Scientist: The target is a TIGR04255 family protein from the Terrabacteria group: MGRTYTHPPIVEAVCEFRLSPETQWDLAIPGLLYETLRDRFPHRESRLLPELGIEQSQEGIRQEIRTSERILFFAEDRRMFIQVGPRLIAVNCLKPYPTWTQFKPIIAQTWQSLINTVVVKGIDRIGLRYINQINLA

The starting nanobody, numbered sequentially along its chain, is: QVQLVESGGGLVQAGGTLKLSCAASGSISSFNELAWYRQAPGKQRELVASIIFDFLTSYADSVKGRFTISKDNAENTLYLRMNSLKPEDTAVYYCKASLSSGSGSLTYWGQGTQVTVSS

Predicted structure:
């Protein structure tokens, strides 16, 4: 049996891809992505979302706050959704959070849809965020 | 504090094969992205191939079917096998590794290895 303290539960499940500025991205791309993802994510919404980025490199710390319009594709249960912005796509899941085995195929589908739709010239950031919470009795 | 060192470049005739290696000074199994980029003289550095989260791959259209990215976690080495080389593949090839931690990211680049494909 595995140890009960080695794998804390995931509080937030987000996988984010931010593409380099050289990647050509126009207003048609969210619609093209929707057509490839709509079987699983049929419900669309537009939202204005704030974004805080903190980047640490050997050159120092960068902090960026900005607001961008996102198009969201929700699954029927509205727990899972895809965010699409300029040169940005993310897979998100609300509670109850998936295991990695459940999350991984969705990330793969989303990535495949992206590379079939956009000529990716480079990737500026790849994020995988799990907000862990110690939940042991 | 990870260093990446590319090797395996050189001069090759068109149609030939090369295998590039990128040796890391630390574990590569923790990186979110491992990739090869290239830069020809007077051109922008461009993505050639990537491995993301150990299960997602992509290739530039110009190399698809000819190049294969792979890695060996035990040897901490990233590879690029290049088959059916063309003069247009002539460039300096760079290894990239990146890691996301919370809201931040760290990116490491190698110094590059020259690949020259003669016609």
């Amino acid at each position: 049996m595995g140890r009960t303290y080695t794998h804390p539960p995931i509080v937030e499940a987000v996988c984010e891809f931010r593409l380099s500025p050289e990647t050509q991205w126009d207003l048609a791309i969210p619609g093209l992505l929707y057509e490839t993802l709509r079987d699983r994510f049929p419900h669309r919404e537009s939202r204005l979302l704030p974004e805080l980025g903190i980047e640490q490199s050997q050159e120092g710390i960068r902090q960026e706050i900005r607001t961008s319009e996102r198009i969201l594709f929700f699954a029927e249960d509205r727990r899972m959704f895809i965010q699409v912005g300029p040169r940005l796509i993310a897979v998100n899941c609300l509670k109850p959070y998936p295991t990695w085995t459940q999350f991984k195929p969705i990330i793969a589908q989303t990535w495949q849809s992206l590379i079939n739709t956009v000529v990716v010239k480079g990737i500026d950031r790849i994020g995988l965020r799990y907000i862990n919470q110690i939940n042991l009795a | 504090q990870v260093q990446l060192v590319e090797s395996g470049g050189g001069l090759v005739q068109a149609g030939g094969t090369l295998k590039l290696s990128c040796a890391a000074s630390g574990s590569i199994s923790s990186f979110n992205e491992l990739a090869w980029y290239r830069q020809a003289p007077g051109k922008q550095r461009e993505l050639v191939a990537s491995i993301i989260f150990d299960f997602l791959t992509s290739y530039a259209d110009s190399v698809k079917g000819r190049f294969t990215i792979s890695k060996d976690n035990a040897e901490n080495t990233l590879y690029l096998r290049m088959n059916s080389l063309k003069p247009e593949d002539t460039a300096v090839y760079y290894c990239k590794a990146s890691l996301s931690s919370g809201s931040g990211s760290l990116t490491y680049w190698g110094q590059g290895t020259q690949v020259t494909v003669s016609s």

Colleague: All structures and binding effects here are computed and would need experiments to confirm them.

Scientist: In the binder's CDR2, I52 rests on target F17, W111 and I126, and L56 on F17, A108 and W111. S105 in CDR3 has no lasting contact. Would I52R/L56G/S105E hurt binding?

Colleague: Yes, it's predicted to hurt. The binder docks differently, with R52 forming a salt bridge to target E12, while G56 and E105 only graze the surface. Removing two hydrophobic side chains probably loosens the original hold.

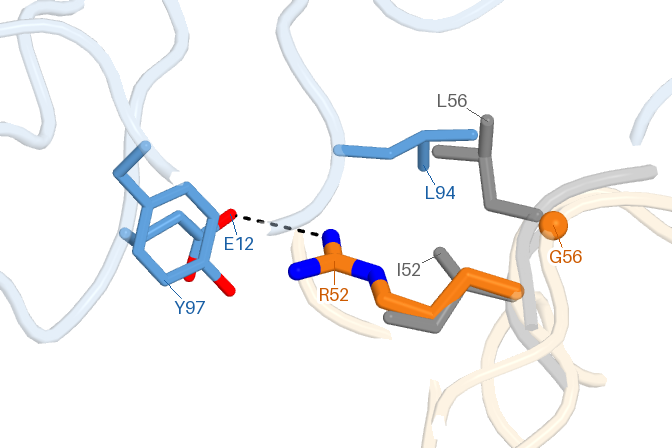
I52R and L56G with target E12, L94 and Y97; close-ups show old side chains in gray, new ones in orange and target residues in blue. These views use one predicted model apiece and draw its polar contacts as dashes; some don't hold up in repeat predictions, and the text doesn't count them.

Scientist: I52P/S103A/Y108K replaces that same isoleucine, plus CDR3's S103, which brushes target R125, and Y108, which has no stable contact. True or false: it binds less tightly than the running best.

Colleague: True, far less tightly by prediction, and no reliable pose emerges. Proline may distort CDR2, though the substitutions aren't separated.

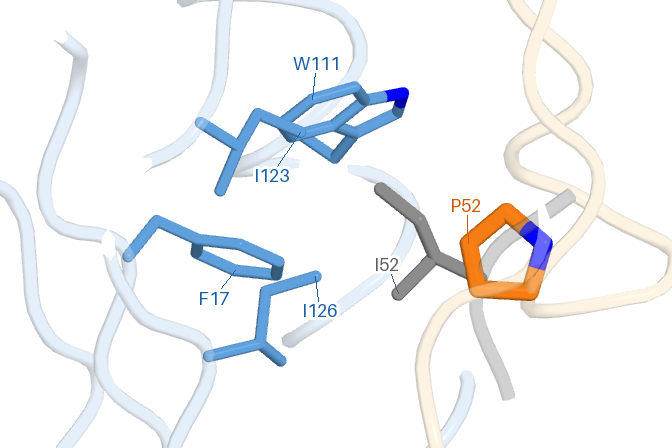
I52P with target F17, W111, I123 and I126.

Scientist: I need a binder at least as good as the running best. I52Y/L56F/L106A changes both CDR2 residues touching target F17 and W111, plus CDR3's unengaged L106. Does it clear that bar?

Colleague: No, it's predicted to fall far short, with its placement uncertain. Two added rings may crowd the target's own aromatics.

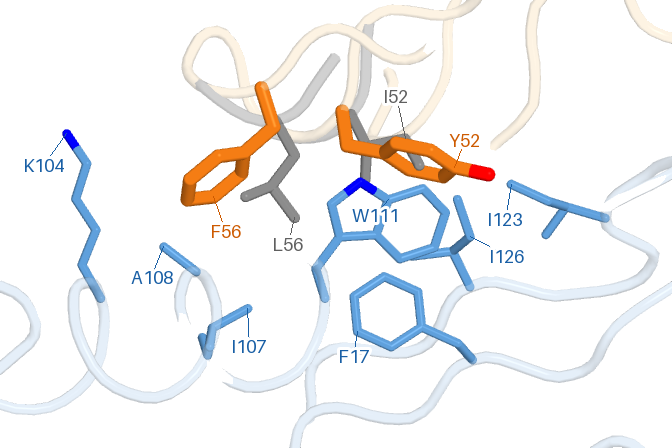
I52Y and L56F with target F17, A108, W111 and I126.

Scientist: Is L56V alone, at the contact with target F17, A108 and W111, harmful or helpful?

Colleague: Very harmful in the prediction, which finds no dependable complex. Valine is hydrophobic but shorter and branched nearer the backbone, so leucine's reach and shape seem to matter.

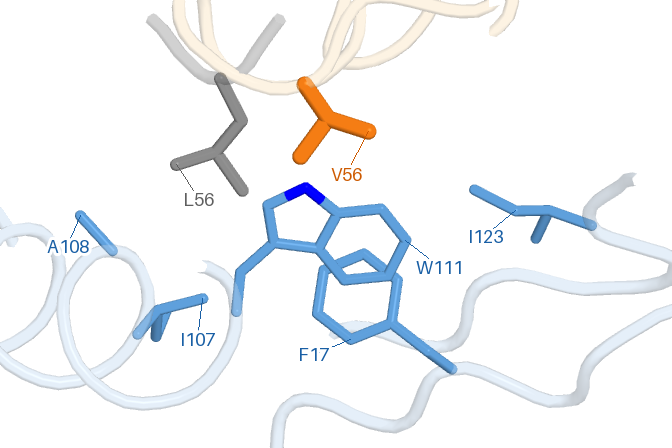
L56V with target F17, A108 and W111.

Scientist: L56R/T57V/L106F alters that leucine, the unengaged L106, and CDR2's T57, which has a backbone hydrogen bond to target W111. Would it hurt the binder's grip?

Colleague: Yes, predicted binding weakens greatly, and the docking is unresolved. Arginine's charge plausibly suits the hydrophobic patch poorly, but the other substitutions may contribute.

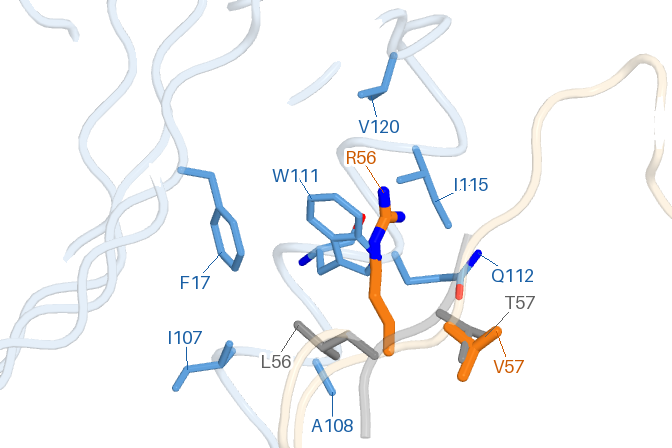
L56R and T57V with target F17, A108, W111 and I115.

Scientist: Besides T57's bond to target W111, CDR3's K96 hydrogen-bonds to the backbone of target I123, while G104 has no regular partner. Tell me whether T57L/K96L/G104I affects binding.

Colleague: It seems to: computed binding weakens sharply, leaving no trustworthy pose. Leucine cannot supply lysine's side-chain hydrogen bond, which may be part of the cost.

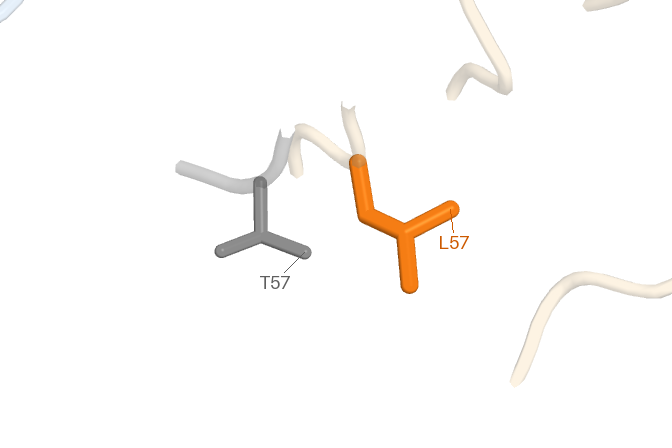
T57L, with no target residue near enough to be drawn.

Scientist: Would I52Y by itself, against target F17, W111 and I126, hurt how the binder sticks?

Colleague: Yes, it's predicted to hurt badly, and the binder finds no clear seat. That suggests too little room for a large ring with a polar tip.

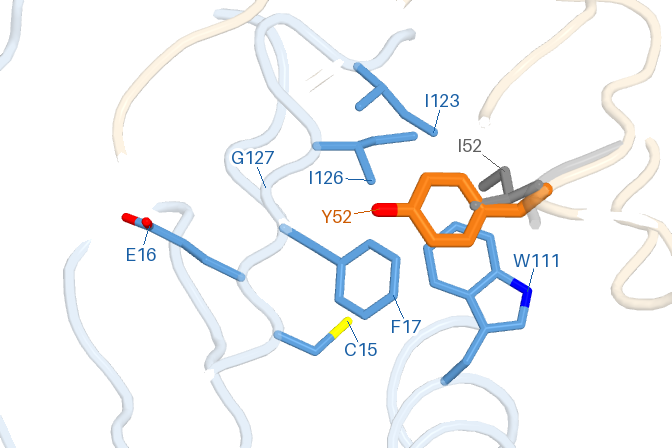
I52Y with target F17, W111, I123 and I126.

Scientist: L56F/T57W/S103E changes two binder residues touching target W111 and the serine skimming R125. True or false: it binds less tightly than the running best.

Colleague: True, with a large predicted loss and no convincing arrangement. Neighboring bulky rings may overfill the space beside the target helix.

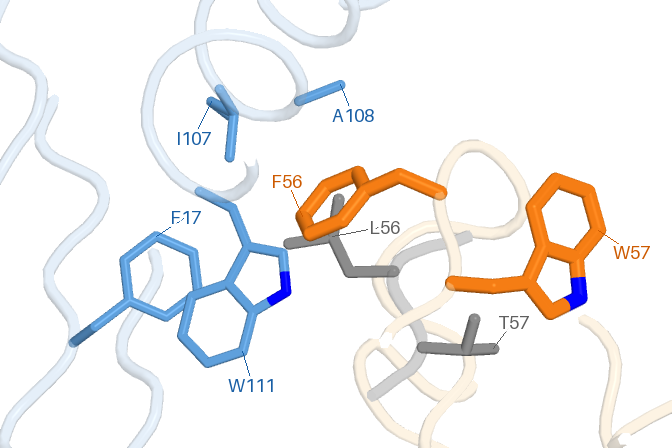
L56F and T57W with target F17, I107, A108 and W111.

Scientist: I52Y/S100T/S103D replaces the isoleucine on target F17, W111 and I126, CDR3's S100, which hydrogen-bonds to I126's backbone, and the serine near R125. Does it at least match the running best?

Colleague: No, it's predicted to fall well short, without a settled pose. I52Y alone does the same, so this says little about the serines.

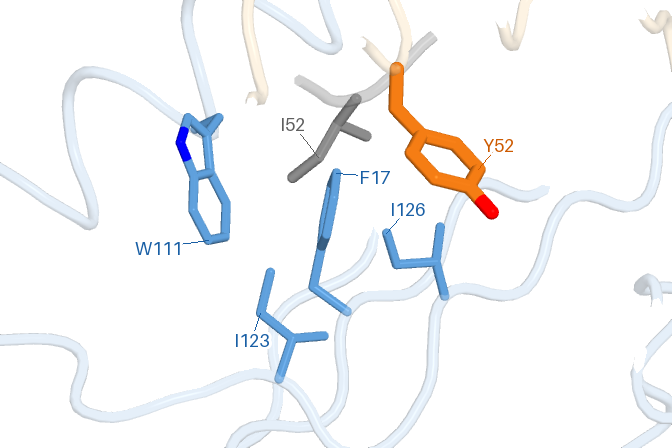
I52Y with target F17, W111, I123 and I126.

Scientist: Is L56F on its own, where leucine meets target F17, A108 and W111, harmful or helpful?

Colleague: Harmful, by prediction. F56 keeps A108 and W111 but misses F17. Binder F53 also leaves F17, for W100 and I107, and T57 loses its hydrogen bond. The ring apparently unsettles its neighbors.

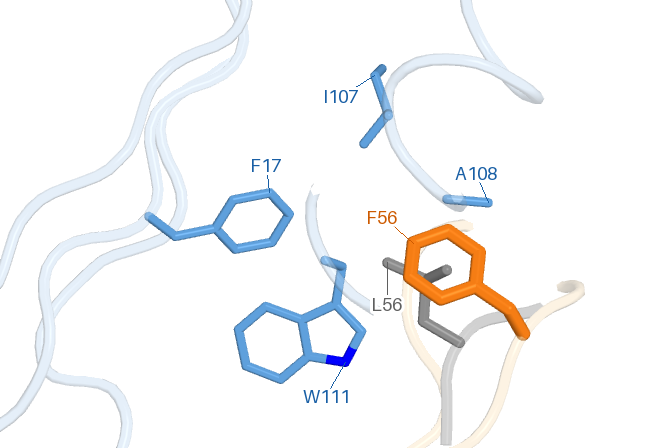
L56F with target F17, I107, A108 and W111.

Scientist: I52R/G104E/S105Q changes the isoleucine on target F17, W111 and I126 and two CDR3 residues without steady contacts. Would it hurt the grip?

Colleague: Yes, the modelled grip is much weaker, and the binder's position is in doubt. Both mutants carrying R52 lose ground, consistent with charge being unwelcome there.

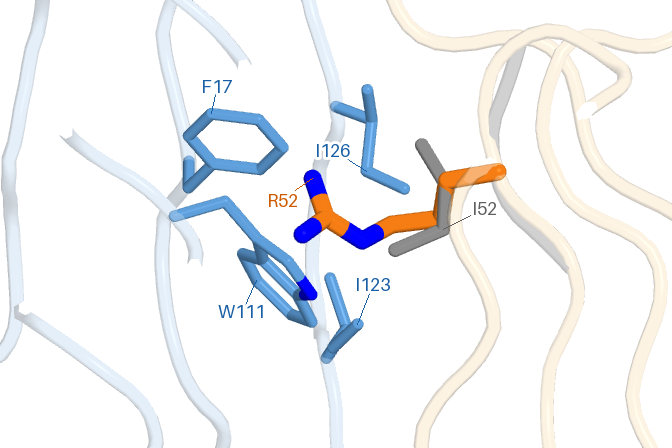
I52R with target F17, W111, I123 and I126.

Scientist: CDR3's G102 makes no lasting contact. Tell me whether G102E affects binding.

Colleague: It seems to: predicted binding improves. E102 lies against target R125 and R129 and forms a salt bridge with R129. Pairing an acid with these basic strand residues likely outweighs the contacts lost between binder E33 and I126, and binder F53 and C15. This becomes the running best.

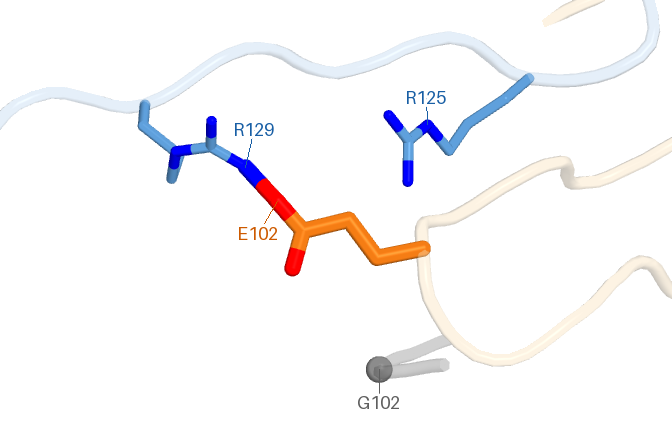
G102E with target R125 and R129.

Scientist: CDR1's E33 grazes target I123 and I126, CDR2's F55 lies on W100, K104, I107 and A108, and T57 bonds to W111. Would E33Y/F55M/T57G hurt binding?

Colleague: Yes, it's predicted to hurt considerably. Y33 presses on both isoleucines and G57 keeps the backbone bond, but M55 retains only K104. The pose shifts and E102's salt bridge disappears. Losing the ring's broad contact with the helix is a plausible cause.

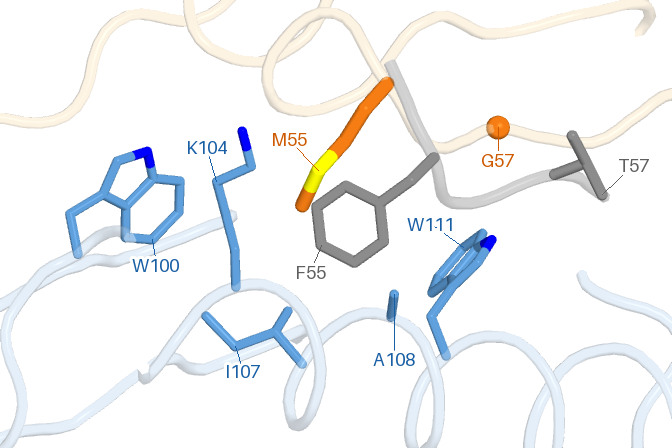
F55M and T57G with target W100, K104, I107, A108 and W111.

Scientist: In the running best, binder S100 sits against target I126. True or false: S100W binds less tightly.

Colleague: True, much less tightly in the prediction. The tryptophan reaches I126 and L128, but in a different binding pose. Its bulk probably doesn't fit the earlier arrangement.

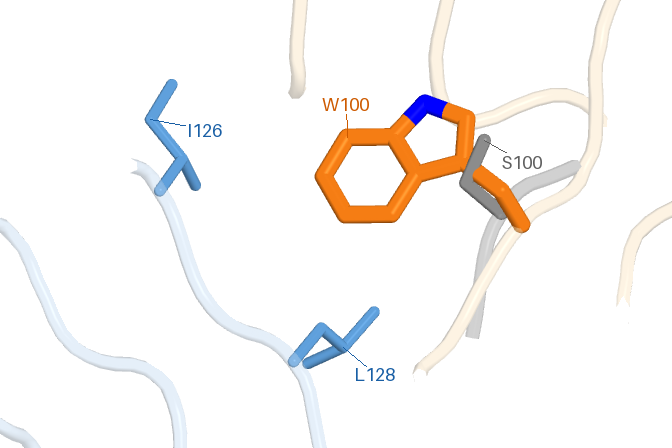
S100W with target I126 and L128.

Scientist: E33Y/S58N/S101T changes three light contacts: binder E33 with target I123 and I126, CDR2's S58 with W111, I115 and V120, and CDR3's S101 with R125 and I126. Is it at least as good as the running best?

Colleague: Yes, and it's predicted to surpass it. Y33 settles on I123 and N58 on I115, while T101 stays peripheral. E102 gains a backbone hydrogen bond to R125 and contact with G127. Fuller packing at the edges may explain the gain, though no single substitution can be credited. All three carry forward.

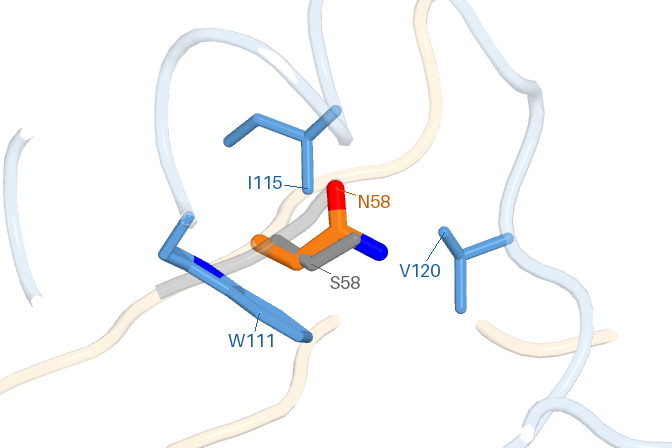
S58N with target W111, I115 and V120.

Scientist: CDR1's N32 skims target I126, and CDR2's F53 touches F17, I126 and L128. Binder E102 contacts R125 and G127 and pairs with R129, though it lies near the acidic E16. Is N32I/F53L/E102R harmful or helpful?

Colleague: Harmful, as modelled. I32 meets I126, but the pose shifts, L53 moves to I107, L56 leaves F17 and T57 loses its hydrogen bond. R102 now sits near R129, so attraction turning into repulsion is a likely contributor.

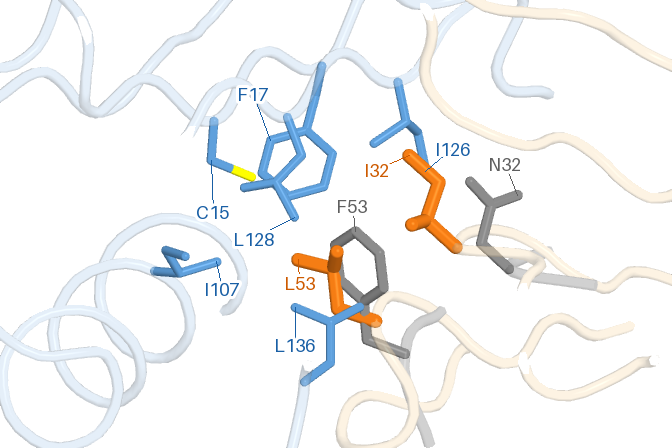
N32I and F53L with target F17, I107, I126 and L128.

Scientist: Binder I52 now touches target F17, W111, I123 and I126. F55 covers W100, K104, I107 and A108, and L56 meets F17, I107, A108 and W111. Would I52M/F55W/L56W hurt the grip?

Colleague: Yes, a steep drop is expected, with no credible docking. All three stay hydrophobic, so their added length and bulk are the likelier problem.

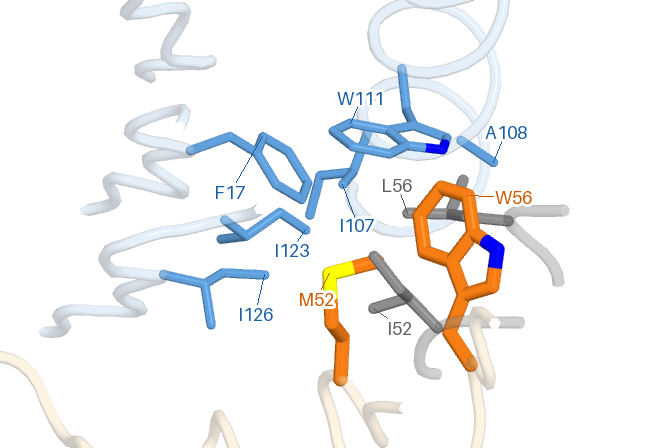
I52M and L56W with target F17, A108, W111 and I126.

Scientist: I52V/F53L/L99R changes that isoleucine, the phenylalanine on target F17, I126 and L128, and CDR3's L99, which has no stable partner. Tell me whether it affects binding.

Colleague: It seems to: computed binding improves, and all three are kept. V52 holds F17, W111 and I126, and L53 holds F17 and I126. Binder N32 now rests on I126, and S100 forms a backbone-to-backbone hydrogen bond with it. Smaller side chains may let the loops seat better, though the substitutions aren't isolated. R99 stays unengaged, so contacts explain no role for it.

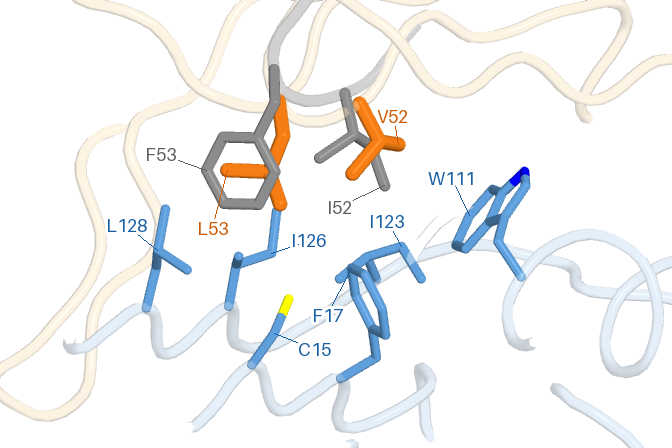
I52V and F53L with target F17, W111, I126 and L128.

Scientist: Which design is best overall?

Colleague: That mutant, carrying E33Y/I52V/F53L/S58N/L99R/S101T/G102E. It is predicted to bind far better than the start, with a confidently modelled interface: QVQLVESGGGLVQAGGTLKLSCAASGSISSFNYLAWYRQAPGKQRELVASIVLDFLTNYADSVKGRFTISKDNAENTLYLRMNSLKPEDTAVYYCKASRSTESGSLTYWGQGTQVTVSS

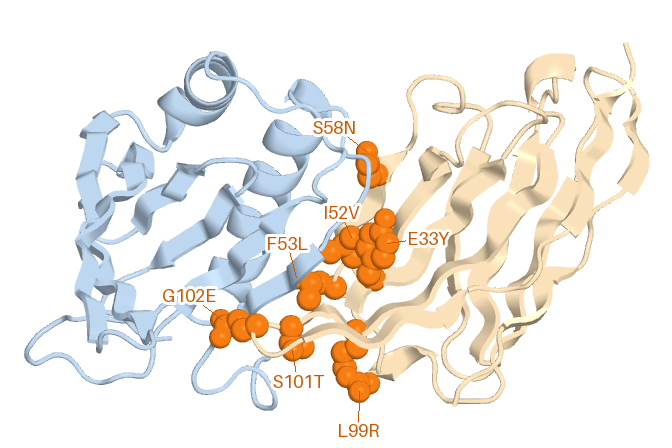
The final complex, with the target pale blue, the binder pale orange and side chains that differ from the start as orange spheres.

Scientist: What does this target want from a binder?

Colleague: The predictions favor a closely fitted hydrophobic CDR2 on target F17, W111 and I126. That means valine or isoleucine at binder position 52, leucine or phenylalanine at 53, and leucine at 56, with F55 against the helix at W100, K104 and I107. Around this core, the best design has T57's backbone bonded to W111, Y33 on I123 and N58 on I115. In CDR3, the predictions favor a small residue at 100, bonded to I126's backbone, and glutamate at 102, paired with R129.

They disfavor tyrosine at 52, valine or phenylalanine at 56, and tryptophan at 100. Arginine at 52, 56 or 102 and replacements for F55 also look unfavorable, though they appear only alongside other substitutions.